Substitutions in a minibinder against RuvC

The target is the crossover junction endodeoxyribonuclease RuvC from Veillonellaceae.

Target sequence: MRVLGIDPGTGRCGFGVVDKVGTSITPVNYGVIETYKDQSDLERLNIVYEGICELIAAYRPQFMGVETLYFNTNITTGIKVAQARGVILLAGYRQNIPIVPVTPLQVKQQMTGYGRAGKKQVIEMVKRLMGIHKNIDPDDAADALAIGLTAAYHVEHRQLYGGMK

Starting binder sequence: GKEEKLKLFKEFAKSHKQILEAYIELYGSKDEDADQLKEVQAKILMDIPKEVPKEEIEKVAKETIEEMEELLKNN

Predicted structure:
Amino acid sequence: MRVLGIDPGTGRCGFGVVDKVGTSITPVNYGVIETYKDQSDLERLNIVYEGICELIAAYRPQFMGVETLYFNTNITTGIKVAQARGVILLAGYRQNIPIVPVTPLQVKQQMTGYGRAGKKQVIEMVKRLMGIHKNIDPDDAADALAIGLTAAYHVEHRQLYGGMK
Amino acid sequence: GKEEKLKLFKEFAKSHKQILEAYIELYGSKDEDADQLKEVQAKILMDIPKEVPKEEIEKVAKETIEEMEELLKNN
């Protein structure tokens, strides 16, 4: 299966395209959609939306893994992330790509069995599972790969236990 | 059908063992968190799908858990 993982944000929106076939895990592509402070909030959201549409068109994912909101952060930052997440979800919806929501806790539990694992542990597990031997720069791309891989495990679980619902 | 679900479960089990293998390569088999990861994986595998022959799925799950336990003993 092919999953597009997204780490929502306006300044940087991480993406990772993951192919998973049994134990074969391939990072097809990963990176960030960047926006800048001299752009208006609407310009930045439009760039994110169009970037996601281009990724969907280029890679034709079967699913989109999108991280859910984390509310223990700065309220202003949380609002901007929620707006970015909204346009990301809309892009997937309009392209008929099923959304697999993934929490930060689920990513950590999937990769390490421990919900309070550090970001570094999650990234090292992702790199090991995907055969990536270099640092992934920026970290937003690694986070998006982790989201995409976690979404792939969730889809497999749903196919086994939830039937076709 | 049933044969496809069994095949999917076998690959699912191998994928979860692979997570533990990667963790042990990074942090060692004697790490307290490695045993915790194995326990999380074991719970996932033992939550057996109702739509598949229970006996065959249980066998695969138990064999995979035994392999995970051996990984923890060796390093």
């Amino acid at each position: 299966m092919r999953v597009l993982g997204i780490d929502p944000g306006t300044g940087r929106c991480g993406f990772g395209v993951v192919d998973k076939v049994g134990t074969s895990i391939t990072p097809v592509n990963y990176g960030v959609i960047e926006t800048y402070k001299d752009q208006s909030d609407l310009e930045r959201l439009n760039i994110v939306y169009e970037g996601i549409c281009e990724l969907i068109a280029a890679y034709r994912p079967q699913f989109m893994g999108v991280e859910t909101l984390y509310f223990n952060t700065n309220i202003t930052t949380g609002i901007k992330v929620a707006q970015a997440r909204g346009v990301i979800l809309l892009a997937g919806y309009r392209q008929n790509i099923p959304i697999v929501p993934v929490t930060p806790l689920q990513v950590k539990q999937q990769m390490t069995g421990y919900g309070r694992a550090g970001k570094k542990q999650v990234i090292e597990m992702v790199k090991r599972l995907m055969g990536i031997h270099k640092n992934i720069d920026p970290d937003d791309a690694a986070d998006a790969l982790a989201i995409g891989l976690t979404a792939a495990y969730h889809v497999e679980h749903r196919q086994l236990y939830g039937g076709m619902k | 059908g049933k044969e496809e679900k069994l095949k999917l479960f076998k690959e699912f089990a191998k994928s979860h063992k692979q997570i533990l293998e990667a963790y042990i390569e990074l942090y060692g088999s004697k790490d307290e968190d490695a045993d915790q990861l194995k326990e999380v994986q074991a719970k996932i595998l033992m939550d057996i799908p109702k739509e598949v022959p229970k006996e065959e799925i249980e066998k695969v799950a138990k064999e995979t858990i035994e392999e995970m336990e051996e990984l923890l003993k060796n390093n």

All structures and binding outcomes here are predictions, with no measured affinities behind them.

1. K14Y/D47Y changes binder K14, which grazes target T23, and loop residue D47, whose backbone hydrogen-bonds to target Y161. Predicted affinity is lower, so the starting design remains the current lead. Y47 adds packing on Y161, but binder S15 loses its hydrogen bonds to target K20 and the G22 backbone, which may cost more than the ring gains.

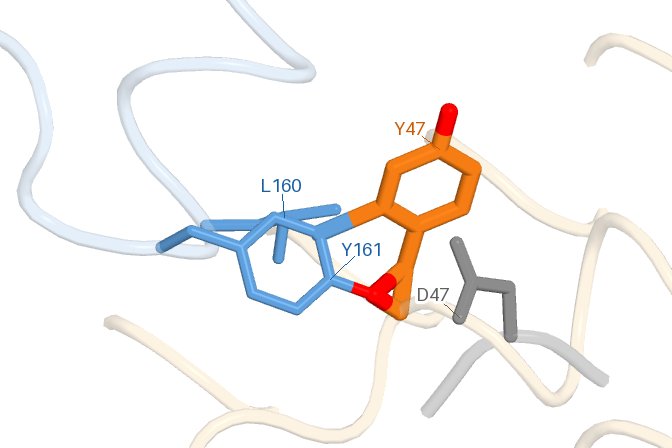
D47Y near target L160 and Y161, with the old side chain gray, the new one orange and target residues blue. Dashes in these pictures mark polar contacts in a single prediction; the text follows the consensus of the predictions, so the two can differ.

2. Q18L/L37A/P49D alters three contacts: Q18 hydrogen-bonds to the target's T23 backbone and packs against T23 and L129, L37 rests on T112, and P49 on L160 and Y161. The variant is expected to be a much weaker binder, and no reliable complex emerges. Leucine cannot make the hydrogen bond, alanine offers less surface and aspartate brings charge to a nonpolar contact, so any could be responsible.

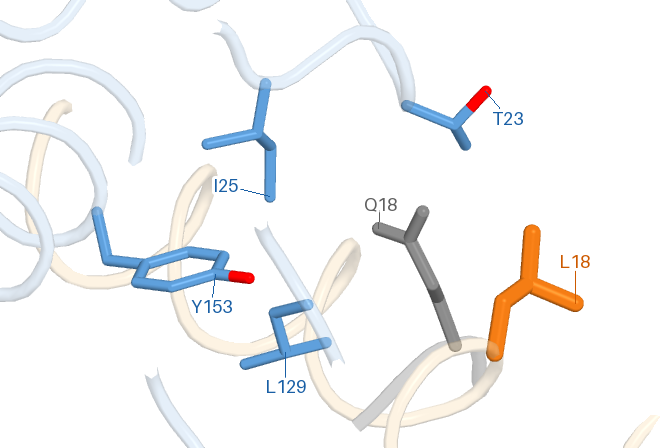
Q18L overlaid on the current lead's pose, with target T23, I25, L129 and Y153.

3. K5R/D33Q replaces K5 in helix 1, which brushes target Q159 and L160, and D33 in helix 2, which has no persistent partner. The pair outperforms the start in silico and becomes the current lead. Q33 packs on target Y114, binder Y23 gains a hydrogen bond to target Q121, and R5 only skims L160. A longer, neutral side chain plausibly suits Y114 better, though neither substitution is tested alone.

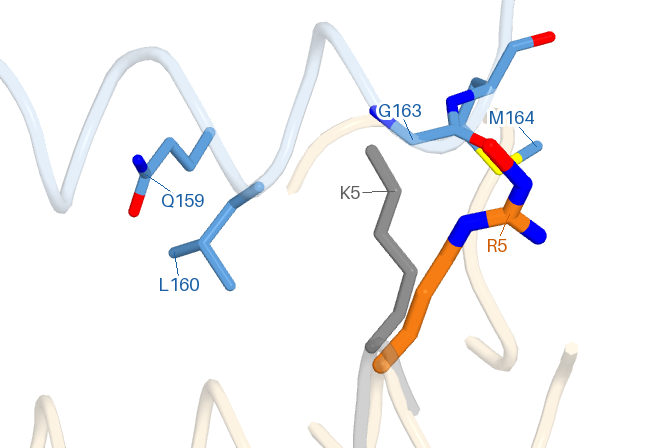
K5R beside target Q159, L160 and M164.

4. In Y23F/E25R/Q36Y, the outgoing Y23 bonds to target Q121 and packs on M125, E25 forms a salt bridge with R128, and Q36 lightly touches G113 and Y114. This is computed to be strongly unfavorable, with the binding mode left uncertain. Phenylalanine lacks the bonding hydroxyl, and R25 would face another positive charge. Both are plausible liabilities, as is the added bulk at 36.

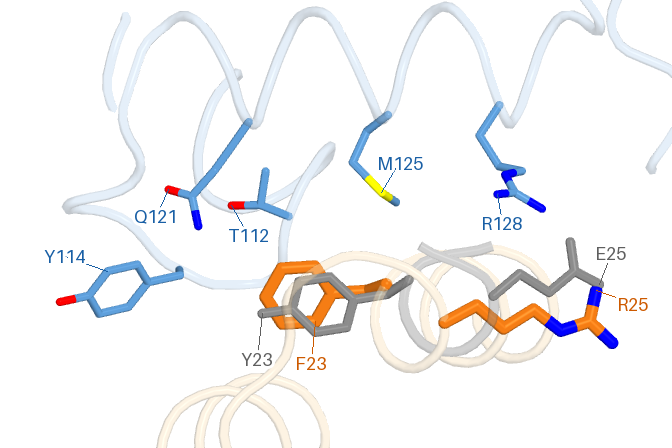
Y23F and E25R with target T112, Q121, M125 and R128.

5. F9M/Q36N exchanges F9, which lies against target L160, and shortens Q36, at the margin of target G113 and Y114. Predicted affinity is higher, and this is now the current lead. M9 keeps the L160 contact, while N36 just reaches G113. Elsewhere, binder E11, Y23 and I48 gain packing on target G22, T112 and Y161, respectively. Flexible methionine may let the helices settle more closely, but N36 could also contribute.

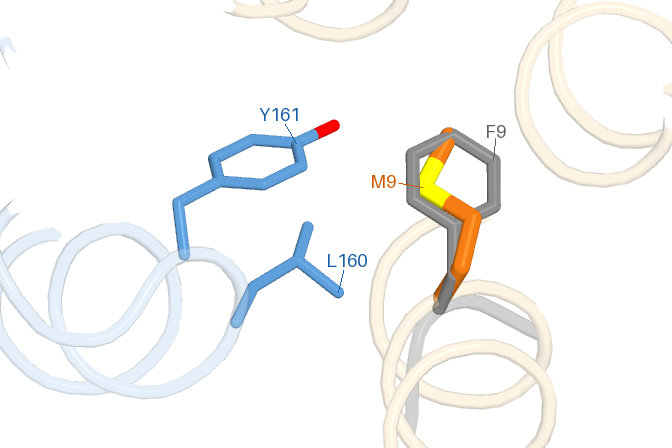
F9M beside target L160 and Y161.

6. R5K/E55K acts on R5, which by now hydrogen-bonds to the target's L160 backbone and packs on L160 and Y161, and on E55 in helix 3, which has no regular target contact. It underperforms the current lead in silico. K5 keeps the hydrogen bond but loses the packing, and K55 stays clear of the target. Arginine's broad guanidinium group may cover this patch better, although the charge reversal at 55 could matter too.

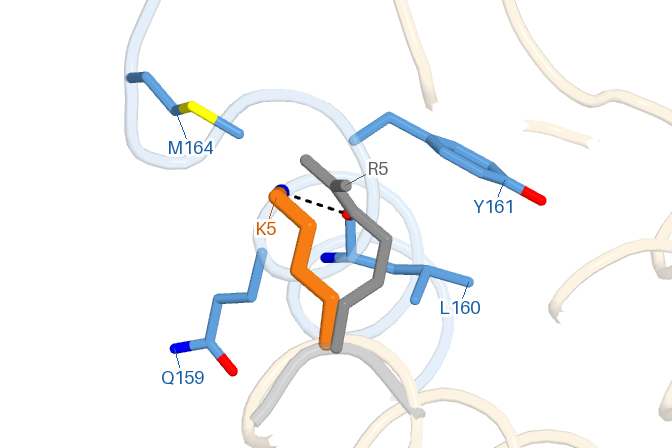
R5K with target Q159, L160 and Y161.

7. Y23Q/Q33A replaces the binder tyrosine lying on target T112 and M125 and the glutamine lying on Y114. Predicted affinity is far lower, and the binder cannot be placed with confidence. Both substitutions remove packing surface from neighboring target residues, which probably leaves this end of the interface poorly supported.

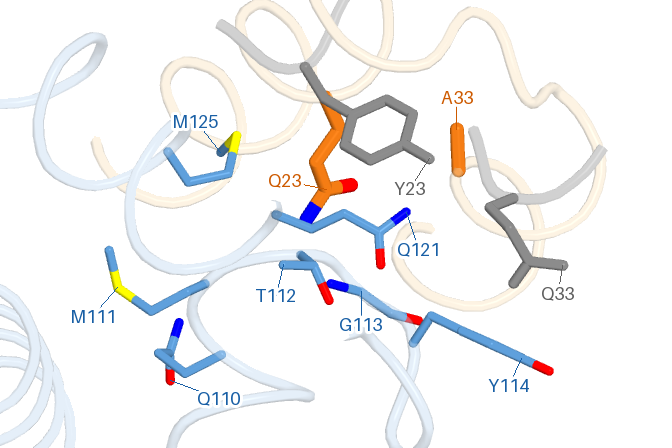
Y23Q and Q33A with target T112, Y114, Q121 and M125.

8. L26I/Y27L changes the end of helix 1, where L26 nestles against target E124, M125 and R128, and Y27 leans on Q121. A much weaker binder is expected, with no dependable pose. Hydrophobicity alone seems insufficient here: isoleucine branches closer to the backbone than leucine, and L27 would lack the reach of a tyrosine ring.

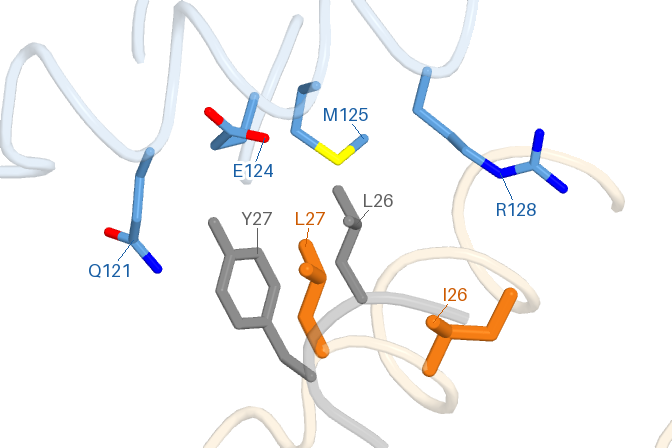
L26I and Y27L superposed on the current lead's pose, with target Q121, E124, M125 and R128.

9. F12M/Q33M/N36T replaces F12, which spans target E156, H157 and L160, along with Q33 on Y114 and N36 near G113. The combination is computed to be very unfavorable. M33 and T36 keep their predecessors' contacts, but M12 misses E156, and binder H16 loses a hydrogen bond it makes to target Q110 in the current lead. Position 12 may need a ring's breadth, and a new bond from binder Q41 to the Q110 backbone apparently does not compensate.

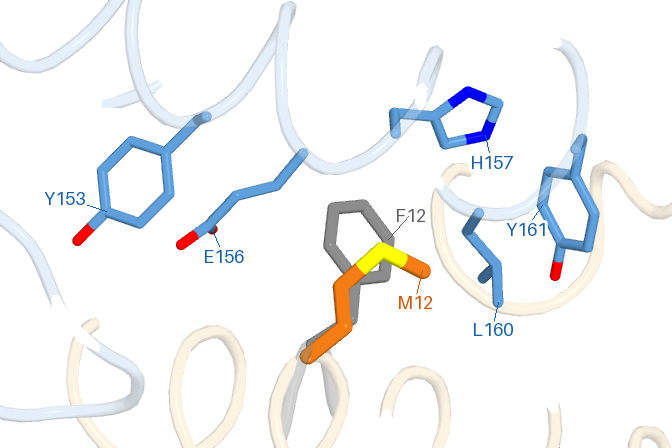
F12M among target Y153, E156, H157 and L160.

10. K14R/S15K/I19Y concerns the middle of helix 1: K14 skims target T23, S15 hydrogen-bonds to K20 and the G22 backbone, and I19 packs on L129 and Y153. It underperforms by a wide margin in silico and yields no convincing complex. K15 would put a long, positive side chain beside target K20, while Y19 may overfill the space isoleucine occupies.

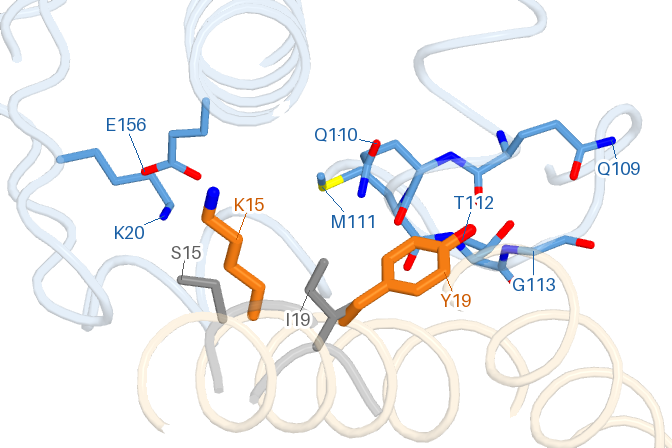
I19Y and S15K laid onto the current lead's pose, with target K20, Q110, M111 and E156.

11. E11Q/I48Y swaps E11, which rests on target G22, and loop residue I48, which rests on Y161. Predicted affinity drops sharply. Both new residues only graze those partners, and binder Q33 loses its packing on target Y114. The larger ring may fit the loop poorly and shift the binder, though the effect of E11Q cannot be separated.

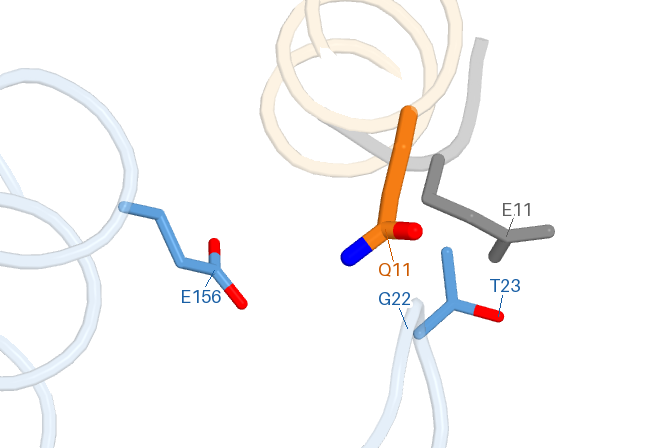
E11Q near target G22, T23 and E156.

12. Y27W/D47S enlarges Y27, which contacts target Q121, and trims D47, now only loosely touching H157 and Y161. The result is expected to be a far weaker binder. W27 actually extends its packing to E124 and M125, and S47 keeps the same faint contacts. The bond from binder H16 to target Q110 disappears, but the contacts do not readily explain so large a decline.

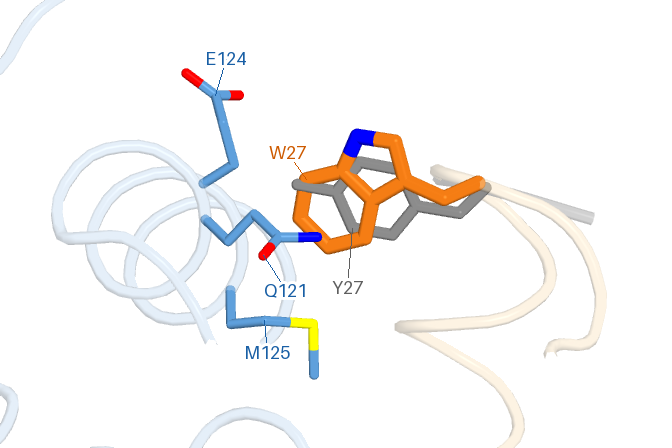
Y27W with target Q121, E124 and M125.

13. E25N/I48V shortens E25, the salt-bridge partner of target R128, and I48, which packs on Y161. This is computed to be highly unfavorable, leaving no trustworthy pose. Asparagine has neither glutamate's charge nor its reach. Together with trial 4, that suggests the salt bridge matters, although both variants carry other substitutions.

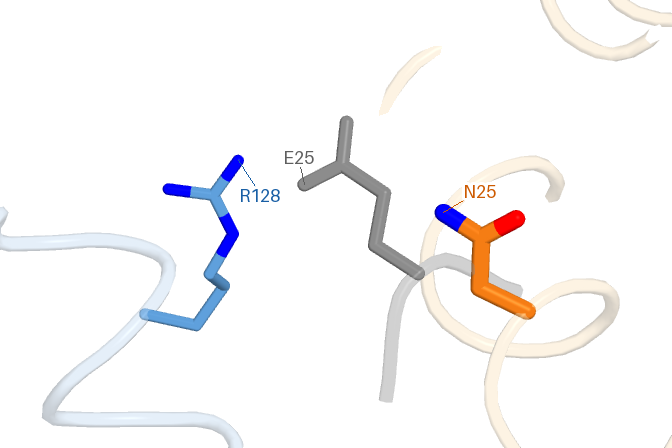
E25N overlaid on the current lead's pose, opposite target R128.

14. H16A/Q33N removes the imidazole that bonds to target Q110 and packs on Y153, and shortens the glutamine against Y114. Predicted affinity is much lower. N33 still reaches Y114, but A16 has no lasting target contact. Nearby, binder F12 leaves target L160, and E11 and S15 lose their contacts with G22, suggesting that histidine helps seat this whole stretch of helix.

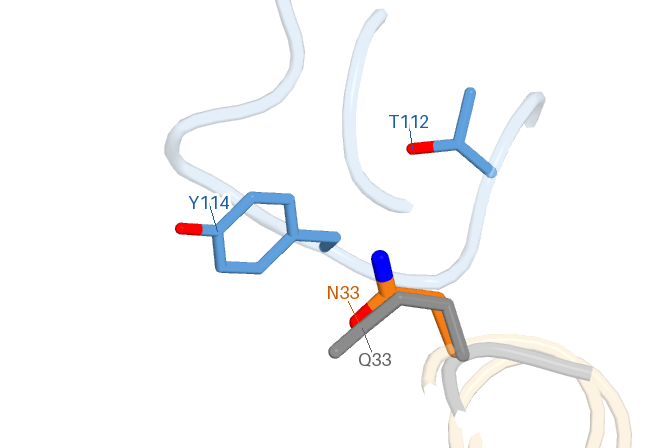
Q33N beside target T112 and Y114.

15. R5K/L37I revisits R5, at target L160 and Y161, and changes L37, which covers T112 and G113. The variant greatly underperforms in silico. K5 hardly meets L160, and I37 retains only T112. Binder H16, I19 and Y23 also lose contacts with target Q110, L129 and T112, respectively. The larger decline than in trial 6 hints that leucine's shape matters at 37.

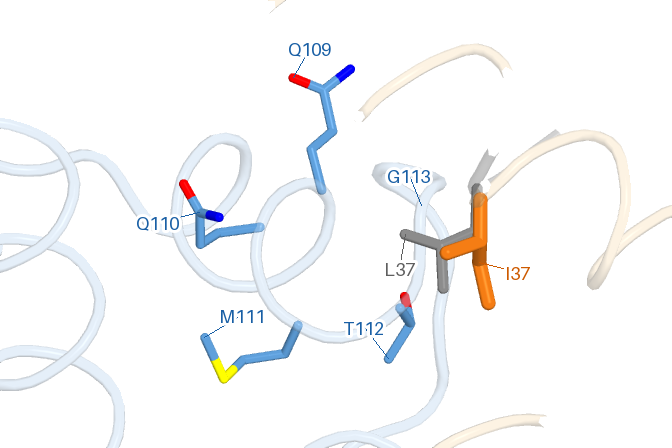
L37I with target Q110, T112 and G113.

16. R5M/F12Y replaces the arginine bonded to the target's L160 backbone and adds a hydroxyl to the ring over E156, H157 and L160. It is computed to be strongly unfavorable. M5 packs on L160 but cannot donate the hydrogen bond, and Y12 misses E156. Binder I48 and V52 both lose target Y161, so the loop may depend partly on R5 to hold it there.

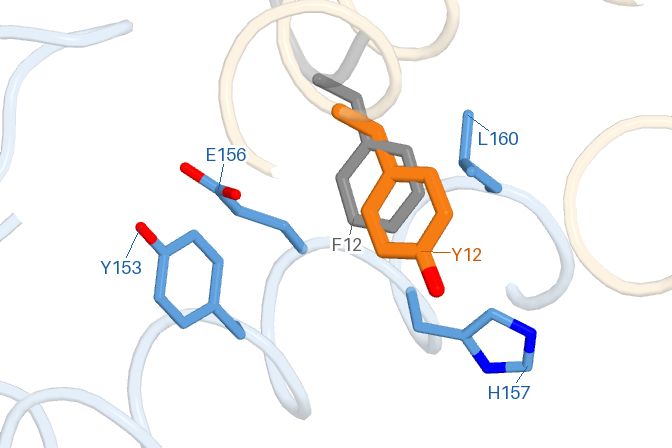
F12Y among target Y153, E156, H157 and L160.

17. E11R/F12Y/K14E changes E11 on target G22, F12 on E156, H157 and L160, and K14 at the fringe of T23. The variant is expected to be a stronger binder and becomes the current lead. R11 and Y12 keep their predecessors' packing, while E14 now packs on T23. Tyrosine is therefore tolerated here, pointing toward R5M as the likelier problem in trial 16. The gain cannot be assigned to any single substitution.

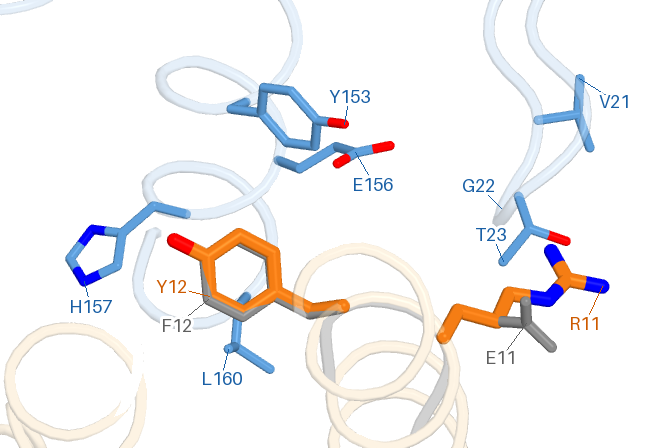
F12Y and E11R with target G22, T23, E156, H157 and L160.

The best design overall comes from trial 17 and carries K5R/F9M/E11R/F12Y/K14E/D33Q/Q36N. Its interface is confidently modelled, and its predicted affinity is far higher than that of the start.

Final binder sequence: GKEERLKLMKRYAESHKQILEAYIELYGSKDEQADNLKEVQAKILMDIPKEVPKEEIEKVAKETIEEMEELLKNN

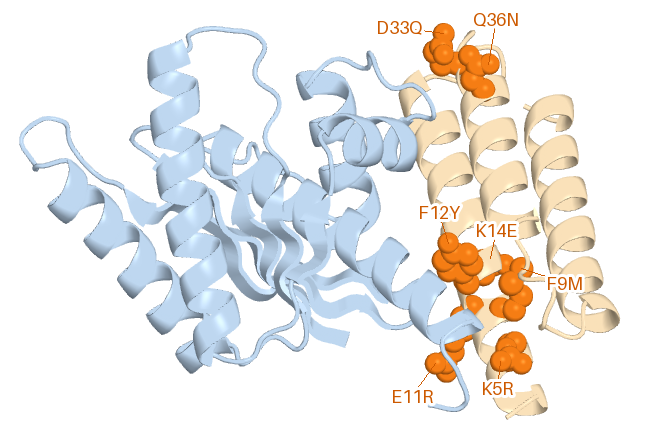
The final complex, with the target pale blue, the binder pale orange and side chains that differ from the start as orange spheres.

For this target, the predictions favor a binder whose first helix carries most of the interface, with the caveat that every trial combines substitutions. Around target L160, they favor arginine at binder position 5 for the backbone hydrogen bond, methionine at 9 and an aromatic ring at 12, with R11 and E14 alongside on target G22 and T23. Mid-helix, they favor retaining polar S15, H16 and Q18, which bond to target K20 and G22, Q110, and T23, respectively, and compact, nonpolar I19 against L129 and Y153. Further along, binder Y23, L26 and Y27 cover the target helix from Q121 to R128, and an acidic residue at 25 pairs with R128.

Support comes from binder Q33 and L37 on target T112 to Y114, and from nonpolar I48, P49 and V52 on target Y161. The predictions argue against positive charges facing target K20 or R128, removing the polar anchors, and swapping leucine for isoleucine at 26 or 37. Larger rings at 19, 27, 47 or 48 appear only in variants with lower predicted affinity, even where they add local packing.